# Changing a minibinder against a DUF2383 domain-containing protein

The target is a DUF2383 domain-containing protein.

Target sequence: MATITNTNSTTADLTDETVEKLRELRRLNIDSAKGFEECAELVKDHGVKEAFSEIAKTRREQAETLATHVEFSEGAEEERGSYAAAAHRSWIKVRDAFSSDSVLTALEEAEKGEDQIKDAYEDALKGLSGTPVYSVITEQYGSVKKTHDRVRDLRDLKRSS

Starting binder: DDPLFAPLDDASPEELVRRFFAAMFNFPRFLRVYGAPEVSSEEAYDRLRARFFDAIAAALDRQ

Co-folded model of the target and the binder:
């Protein structure tokens, strides 16, 4: 435990509206991380698999940061993302449907999803100016914009190949 | 209704793959259509995945 981050003022007296917004962003980051993790297992392109895995890690770190500003009584176990291999009887057949032909599809849907989380951060920032969490959310928004551009660039590269 | 949220029964394997990826990157919206919001997030993911995998398997068998 390091106490270098002595900005204890960031936790003082957040309004219910602010806390709820942070919960919404935390949930979106967890859901995003899970989506990228699931899709990383399915895509056959090594570079895209690696990118999705890196993005998922970033989203889990963002969710963790948001959690430090709100009180949650549960949810940590669900955030591990570790699951038993899909026990679906037709797993091999179904997994092959996601093979090399679906990498571009994954990137197209990922890019659309990145528009949604980017918009959620933009909306949150409208109401957070002057709050203790504004700088944290602004930093995460910068990361979200970089990720959006990374996914778009990967999609465009796959479209041109 | 939005084609993305149409029933799964008659979709092609390619369409189901796209909708599954869409679900993974827009999970809260798909939860309301295909899941039960009263279950845990992990349980909801499991149910969503199973439903799509069942549909994909069935679509592959039709082709």
């Amino acid at each position: 435990m390091a106490t270098i981050t002595n900005t204890n003022s960031t936790t003082a007296d957040l309004t219910d509206e602010t806390v709820e917004k942070l919960r919404e962003l935390r949930r979106l980051n967890i859901d995003s991380a899970k989506g990228f993790e699931e899709c990383a297992e399915l895509v056959k392109d090594h570079g895209v698999k690696e990118a999705f895995s890196e993005i998922a890690k970033t989203r889990r770190e963002q969710a963790e940061t948001l959690a430090t500003h709100v009180e949650f009584s549960e949810g940590a176990e669900e955030e591990r993302g570790s699951y038993a291999a899909a026990a679906h009887r037709s797993w091999i057949k179904v997994r092959d449907a996601f093979s090399s032909d679906s990498v571009l599809t994954a990137l197209e849907e990922a890019e659309k999803g990145e528009d949604q989380i980017k918009d959620a951060y933009e909306d949150a920032l409208k109401g957070l100016s002057g709050t203790p969490v504004y700088s944290v959310i602004t930093e995460q928004y910068g990361s979200v914009k970089k990720t959006h551009d990374r996914v778009r660039d990967l999609r465009d590269l796959k479209r041109s190949s | 209704d939005d084609p993305l949220f149409a029933p799964l029964d008659d979709a092609s394997p390619e369409e189901l793959v796209r909708r599954f990826f869409a679900a993974m990157f827009n999970f809260p919206r798909f939860l309301r259509v295909y899941g039960a919001p009263e279950v845990s997030s992990e349980e909801a993911y499991d149910r969503l995945r199973a439903r799509f995998f069942d549909a994909i398997a069935a679509a592959l068998d039709r082709q």

All structures and outcomes here come from computation, not from experiment.

## The binder's contacts around target Lys34 and Cys39

The prediction is that N26H+E42D leaves binding about unchanged. Binder Asp42 keeps the salt bridge that Glu42 makes with target Lys34, so either acid seems to reach. Binder His26, like Asn26, only grazes the target around Gln116. The starting design remains the running best.

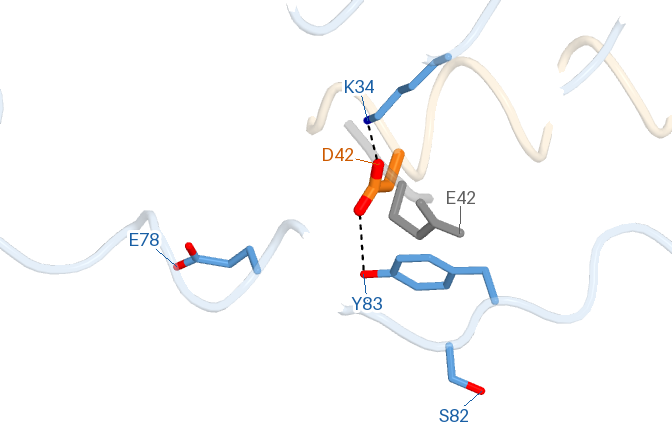
E42D near target Lys34 and Tyr83, with the old side chain gray, the new one orange and target residues blue. Each close-up shows one of several predicted models, with close polar atoms joined by dashes; some don't hold up in repeat predictions, and the text doesn't count them.

Consider F25D+F53W, which is predicted to worsen binding greatly. In the running best, binder Phe25 rests against target Gly35, Phe36, Cys39, Glu109 and Ala110, and binder Phe53 against target His88, Trp91, Val94 and Phe98. The variant cannot be placed reliably. Burying a charge at position 25 is a likely cost, though the bulkier tryptophan may contribute.

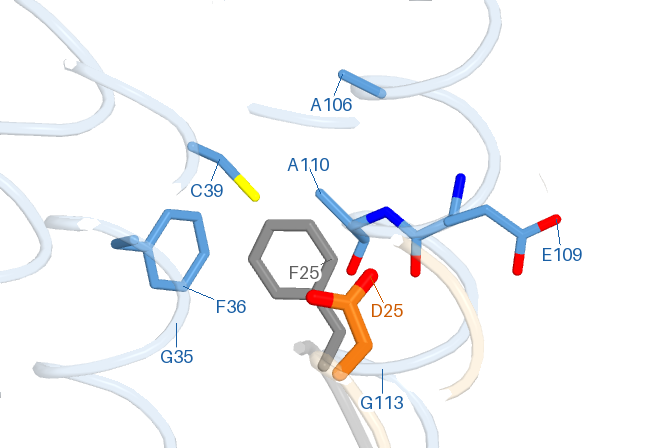
F25D laid onto the earlier pose, among target Phe36, Cys39 and Glu109.

For S41N+R49N+F53L, predicted binding is steady. Binder Asn41 gains a hydrogen bond to target Asp31, while binder Asn49 holds target Glu38 by a hydrogen bond in place of a salt bridge. Binder Leu53 keeps only target Trp91 of the ring's former partners. Gains and losses may cancel, and the changes are not kept.

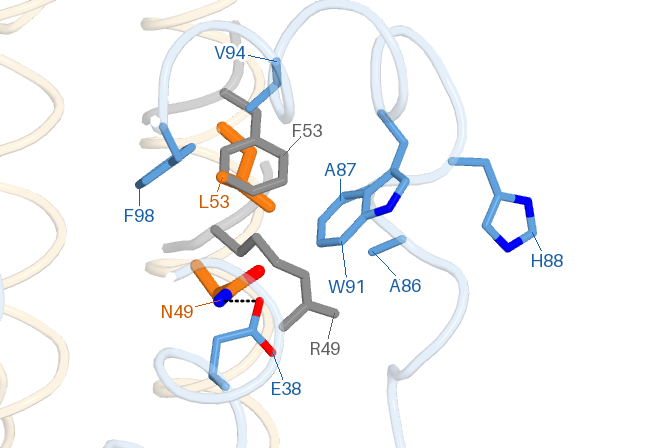
F53L and R49N beside target Glu38, His88 and Trp91.

Assuming the binder acquires E42N+A50Y, the complex is expected to be about as stable as before. Binder Asn42 still reaches target Lys34, now by a hydrogen bond, and binder Tyr50 lies against target Ala87 and His88, where alanine hardly makes contact. The added surface brings no net gain, so the running best stands.

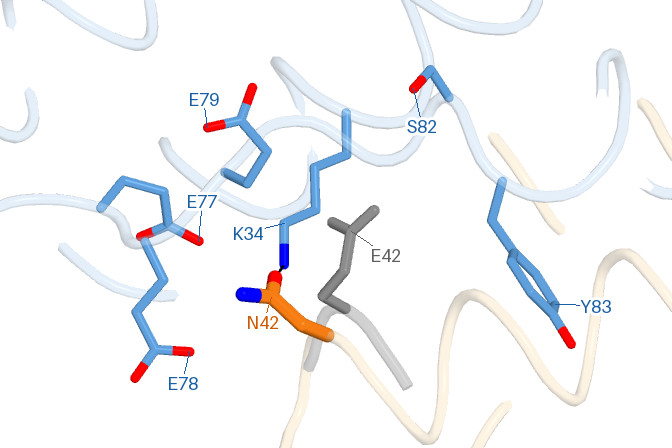
E42N near target Lys34, Glu78 and Tyr83.

The expectation is that F21Y+M24P weakens binding severely. Binder Phe21 normally sits among target Cys39, Phe98, Ala106 and their neighbours, with binder Met24 against target Glu38 and Cys39. No trustworthy pose emerges. Proline may disrupt the first helix, and the tyrosine hydroxyl may fit poorly in an enclosed site.

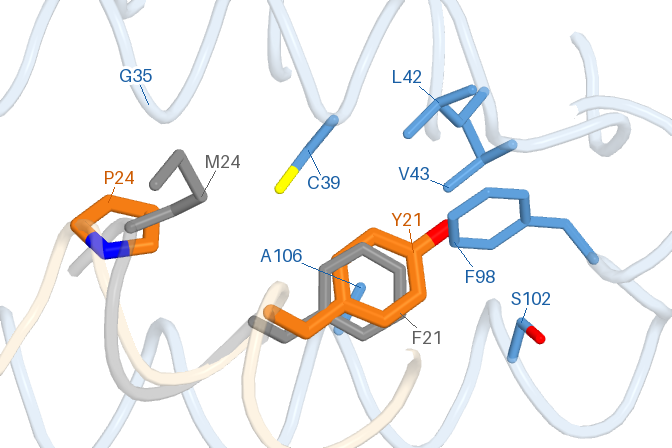
F21Y and M24P with target Cys39, Leu42 and Phe98.

## The third helix and the neighbouring aromatic core

Consider Y45F+L60A, which improves predicted binding and becomes the running best. Binder Tyr45 hydrogen-bonds to the backbone of target Asp31; phenylalanine gives that up but stays on target Lys34 and adds Gly35. Binder Ala60 loses the leucine's contact with target Lys93. Perhaps the ring settles better without its hydroxyl, but neither change is tested alone.

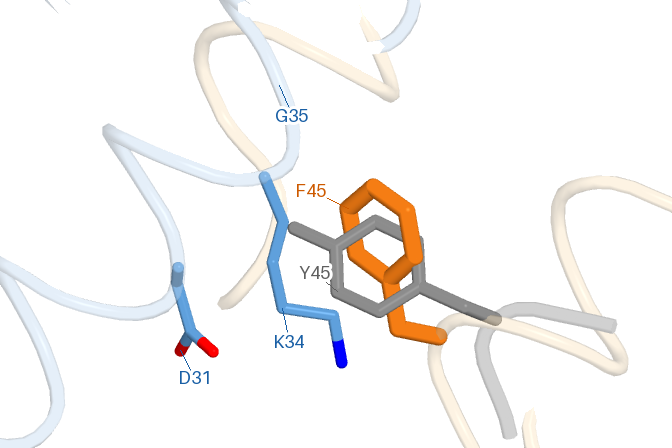
Y45F against target Asp31, Lys34 and Gly35.

For F27Y+F53N+A57L, computed binding is far lower. Binder Tyr27 stays on target Asp31, but binder Asn53 retains only Val94 from a target patch that includes Leu42, His88 and Trp91. Binder residues 57 and 61 also lose hold of target Lys93. A small polar group on that largely nonpolar patch is a plausible cause.

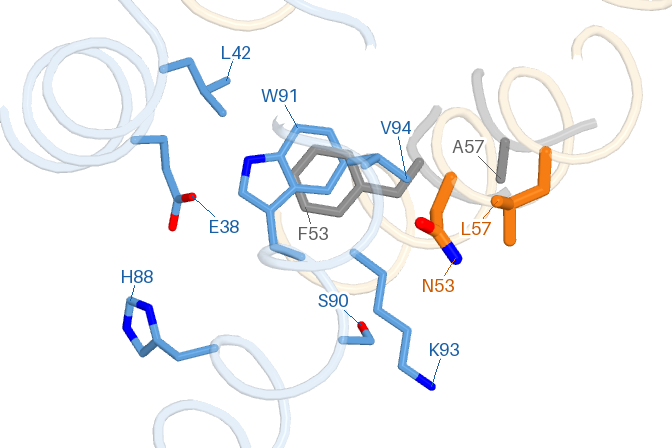
F53N and A57L near target Trp91, Lys93 and Val94.

Assuming the binder takes on F25Y+F27Q, the modelled complex is much less stable. Binder Tyr25 keeps most of the phenylalanine's partners but trades target Phe52 for Gly113, which suggests the hydroxyl keeps the ring from seating as deeply. Binder Gln27 adds a hydrogen bond to the backbone of target Asp31, though losing the ring there may also cost something.

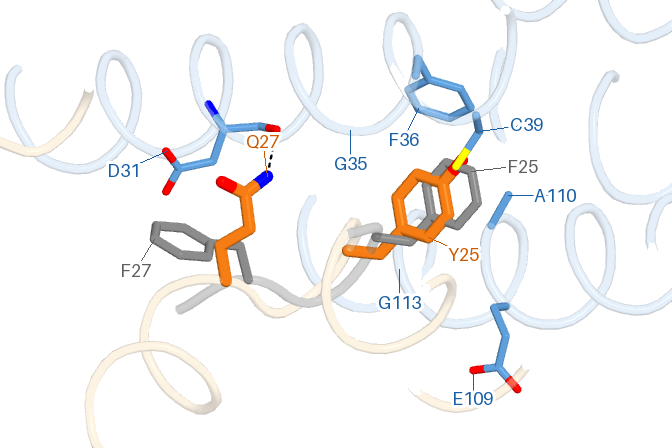
F25Y and F27Q with target Asp31, Phe36 and Gly113.

The prediction is that V17E+F21Y+E42D weakens binding sharply. There is no dependable pose to inspect. Glutamate puts a charge where binder Val17 touches target Ala97 and Phe98, and binder Tyr21 again brings a hydroxyl into the core. Either seems a likelier cause than E42D, which is tolerated in an earlier variant.

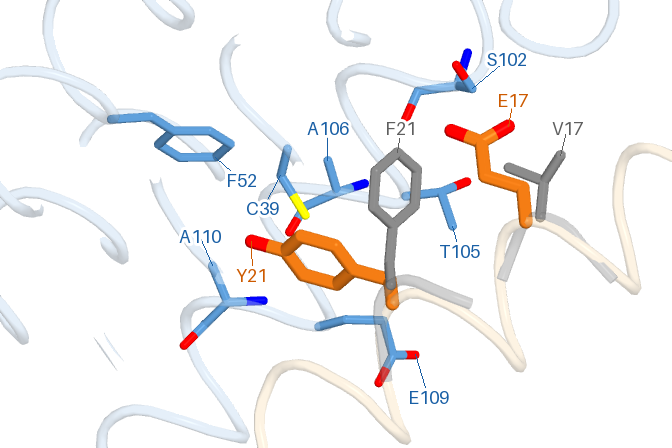
F21Y and V17E laid onto the earlier pose, near target Cys39, Ser102 and Ala106.

Consider F25Y+D54S, which makes predicted binding much worse. It removes binder Asp54, which hydrogen-bonds to target His88 and pairs with target Arg89, and again puts tyrosine at binder position 25. The placement is too uncertain to separate these effects.

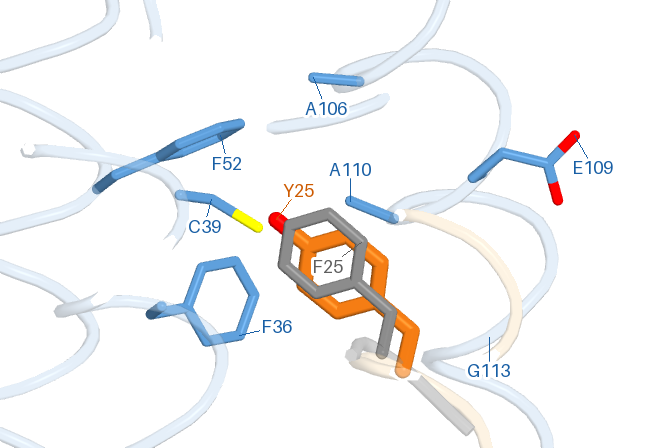
F25Y among target Phe36, Cys39 and Phe52.

For F25H+E42H+A57Q, expected binding is far lower. No convincing complex forms in the model. Histidine is smaller and more polar than binder Phe25, so it probably suits the pocket by target Phe36 and Phe52 poorly, although the changes near target Glu79 and Lys93 may matter too.

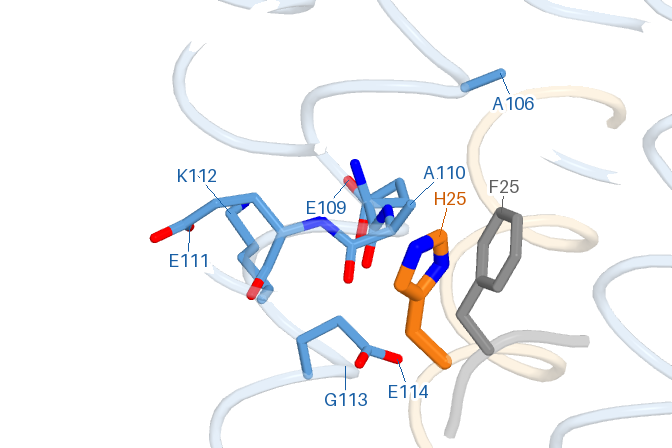
F25H laid onto the earlier pose, beside target Glu109, Ala110 and Gly113.

Assuming the binder acquires F21I+A57W, the complex is predicted to be far less stable. Binder Ile21 touches the same residues as the phenylalanine, and binder Trp57 stays on target Lys93, so the direct contacts explain little. Binder Arg18, however, loses its salt bridges to target Glu108 and Glu109, hinting at a subtle rearrangement along the first helix.

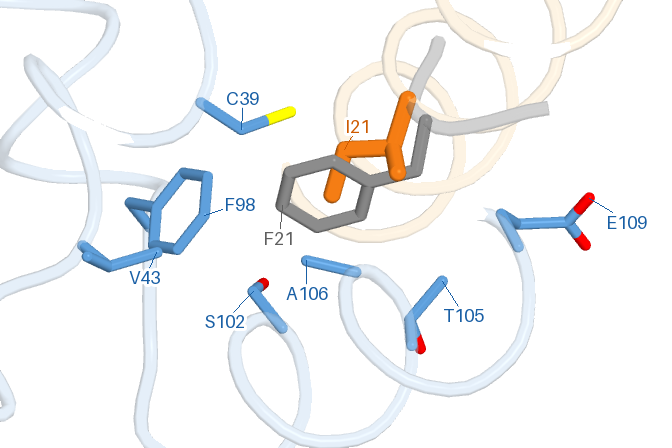
F21I among target Cys39, Phe98 and Glu109.

## The polar rim and the pockets it surrounds

The expectation is that V17R+N26S+S41R strengthens binding, and it becomes the running best. Binder Arg17 keeps the valine's contact with target Phe98 and hydrogen-bonds to the backbone of target Ala97. Binder Ser26 turns a glancing contact with target Gln116 into a hydrogen bond. Binder Arg41 replaces a hydrogen bond to target Asp31 with a salt bridge, despite lying against the like-charged target Arg27. Any of these polar links could contribute.

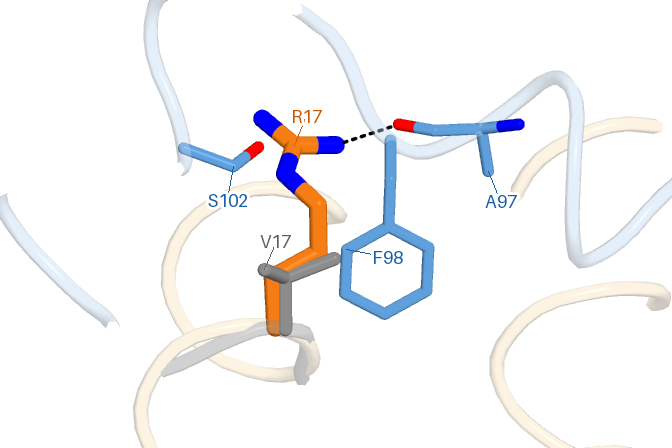
V17R beside target Ala97, Phe98 and Ser102.

Consider R18Y+F25W+S40D, which is computed to worsen binding greatly. The variant finds no reliable placement. Tyrosine cannot reproduce the salt bridges from binder Arg18 to target Glu108 and Glu109, and tryptophan may overfill the site of binder Phe25. Binder Ser40 has no lasting contact to lose.

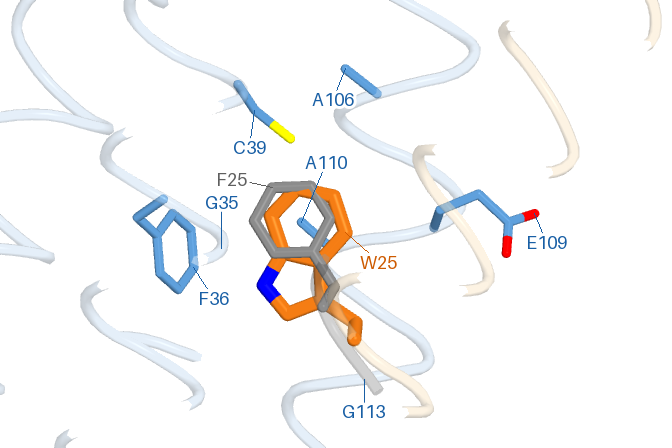
F25W among target Gly35, Phe36 and Ala110.

For D1M+E42D, predicted binding is higher, and both changes join the running best. Binder Glu42 by now rests on target Gly81, whereas aspartate restores the salt bridge to target Lys34. Binder Arg49 also gains a hydrogen bond to the backbone of target Gly81. E42D may help here because, unlike in the starting design, the bridge is missing. Binder residue 1 makes no persistent contact either way, though an indirect effect is possible.

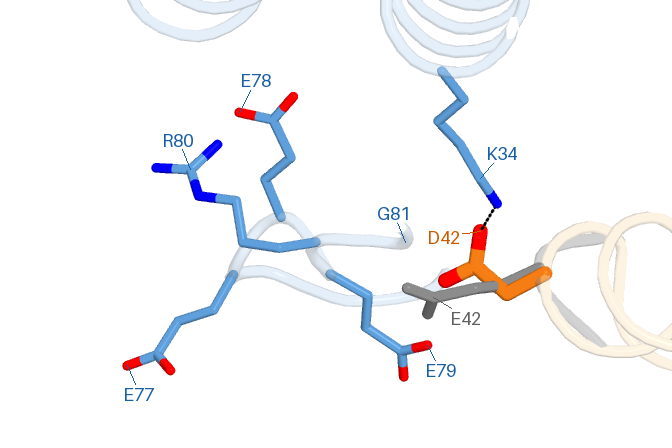
E42D near target Lys34, Glu79 and Gly81.

Assuming the binder picks up F20R+F53Q, the modelled complex is much less stable. The binder shifts, its Arg20 leaving target Phe98 to pair with target Asp96 and Asp101, and its Gln53 leaving the target's Trp91 patch for Ile92. Binder Arg17 and Phe21 lose target Phe98 as well. New salt bridges apparently cannot repay the lost nonpolar packing.

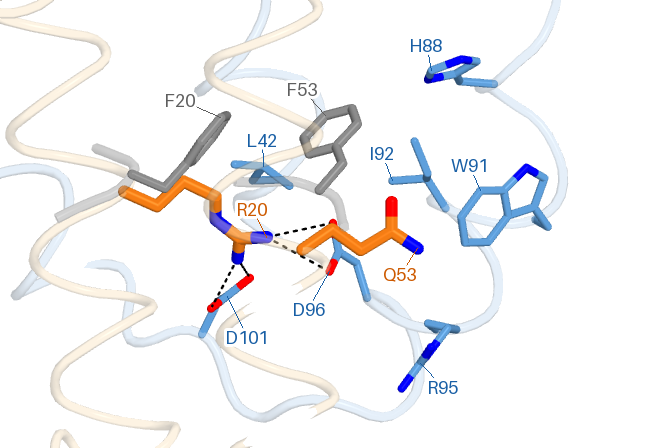
F53Q and F20R with target Trp91, Ile92, Asp96 and Asp101.

## Along target Asp31, Lys34 and Glu38

The prediction is that R41V+F45Y weakens binding by a wide margin. Binder Val41 cannot make the arginine's salt bridge to target Asp31. Binder Tyr45 hydrogen-bonds to the backbone of target Lys34 but loses the ring's contact with target Glu38. This fits a preference for phenylalanine at 45, although the lost bridge could matter as much.

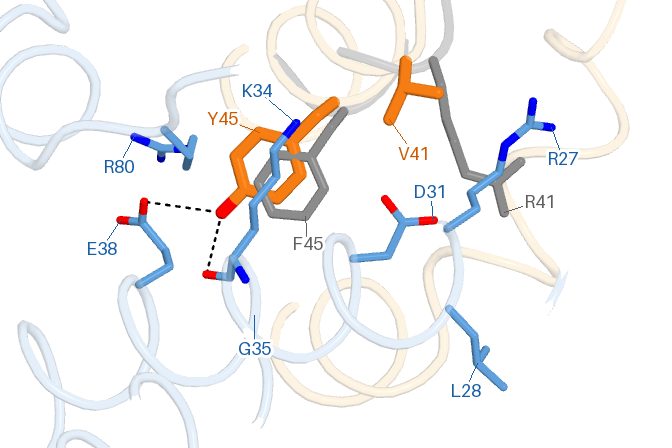
F45Y and R41V near target Arg27, Asp31, Lys34 and Glu38.

Consider R29L+D46W, which leaves predicted binding about where it is. Binder Trp46 reaches target Lys34, Glu38 and Gly81, where aspartate has no regular partner, but binder Arg49 loses its bond to target Gly81. Binder Leu29 gives up only a faint contact with target Gln116. The trade looks even, and neither change is kept.

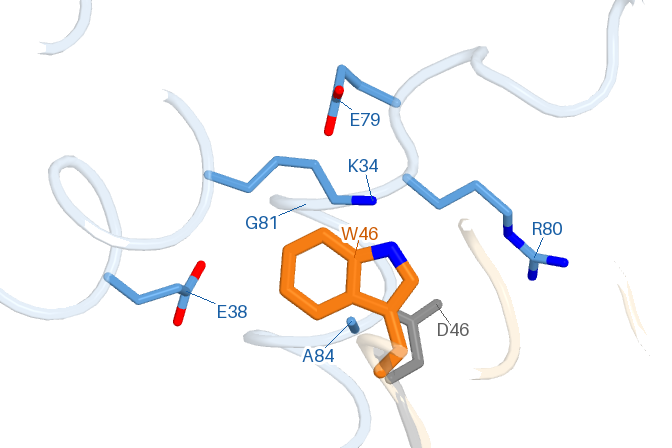
D46W against target Lys34, Glu38 and Gly81.

For R18N+F45D+D61Y, computed binding is far lower. Binder Asn18 loses the salt bridges to target Glu108 and Glu109, and binder Tyr61 loses the one to target Lys93. Binder Asp45 abandons the ring's packing on target Lys34 and Glu38, perhaps repelled by nearby acids. The whole pose moves, so no single loss can be blamed.

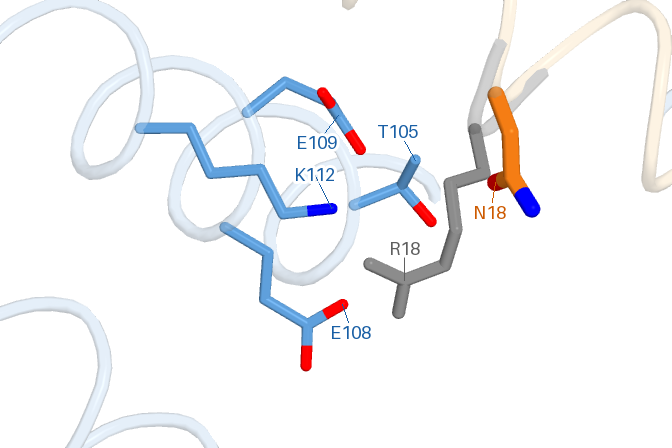
R18N near target Thr105, Glu108 and Glu109.

## The whole interface

The best design overall carries D1M+V17R+N26S+S41R+E42D+Y45F+L60A. It is predicted to bind far better than the start, with a confidently modelled interface.

Final binder: MDPLFAPLDDASPEELRRRFFAAMFSFPRFLRVYGAPEVSRDEAFDRLRARFFDAIAAAADRQ

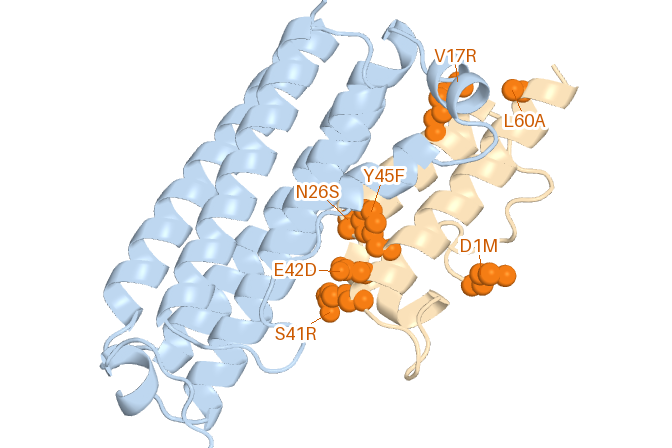
The final complex, with the target pale blue, the binder pale orange and side chains that differ from the start as orange spheres.

The predictions favor a nonpolar core of binder Phe20, Phe21, Phe25 and Phe53, covering target Phe36, Cys39, Leu42, Trp91 and Phe98. Every variant replacing binder Phe21 or Phe25 fares far worse, even with another aromatic ring. Binder position 53 accepts leucine in one combination, and position 45 appears to prefer phenylalanine to tyrosine. Because changes always come in groups, these preferences are inferences.

Around the core, the predictions favor matched charges: binder Arg18 with target Glu108 and Glu109, binder Arg41 with target Asp31, and binder Asp42 with target Lys34. Hydrogen bonds from binder Arg17 to the target's Ala97 backbone and from binder Ser26 to target Gln116 also suit the rim. They argue against polar or charged groups in the core, a larger ring at 25, proline in the first helix, and removing the arginines at 18 and 41. Extra aromatic bulk at binder positions 46 and 50 shows no predicted benefit.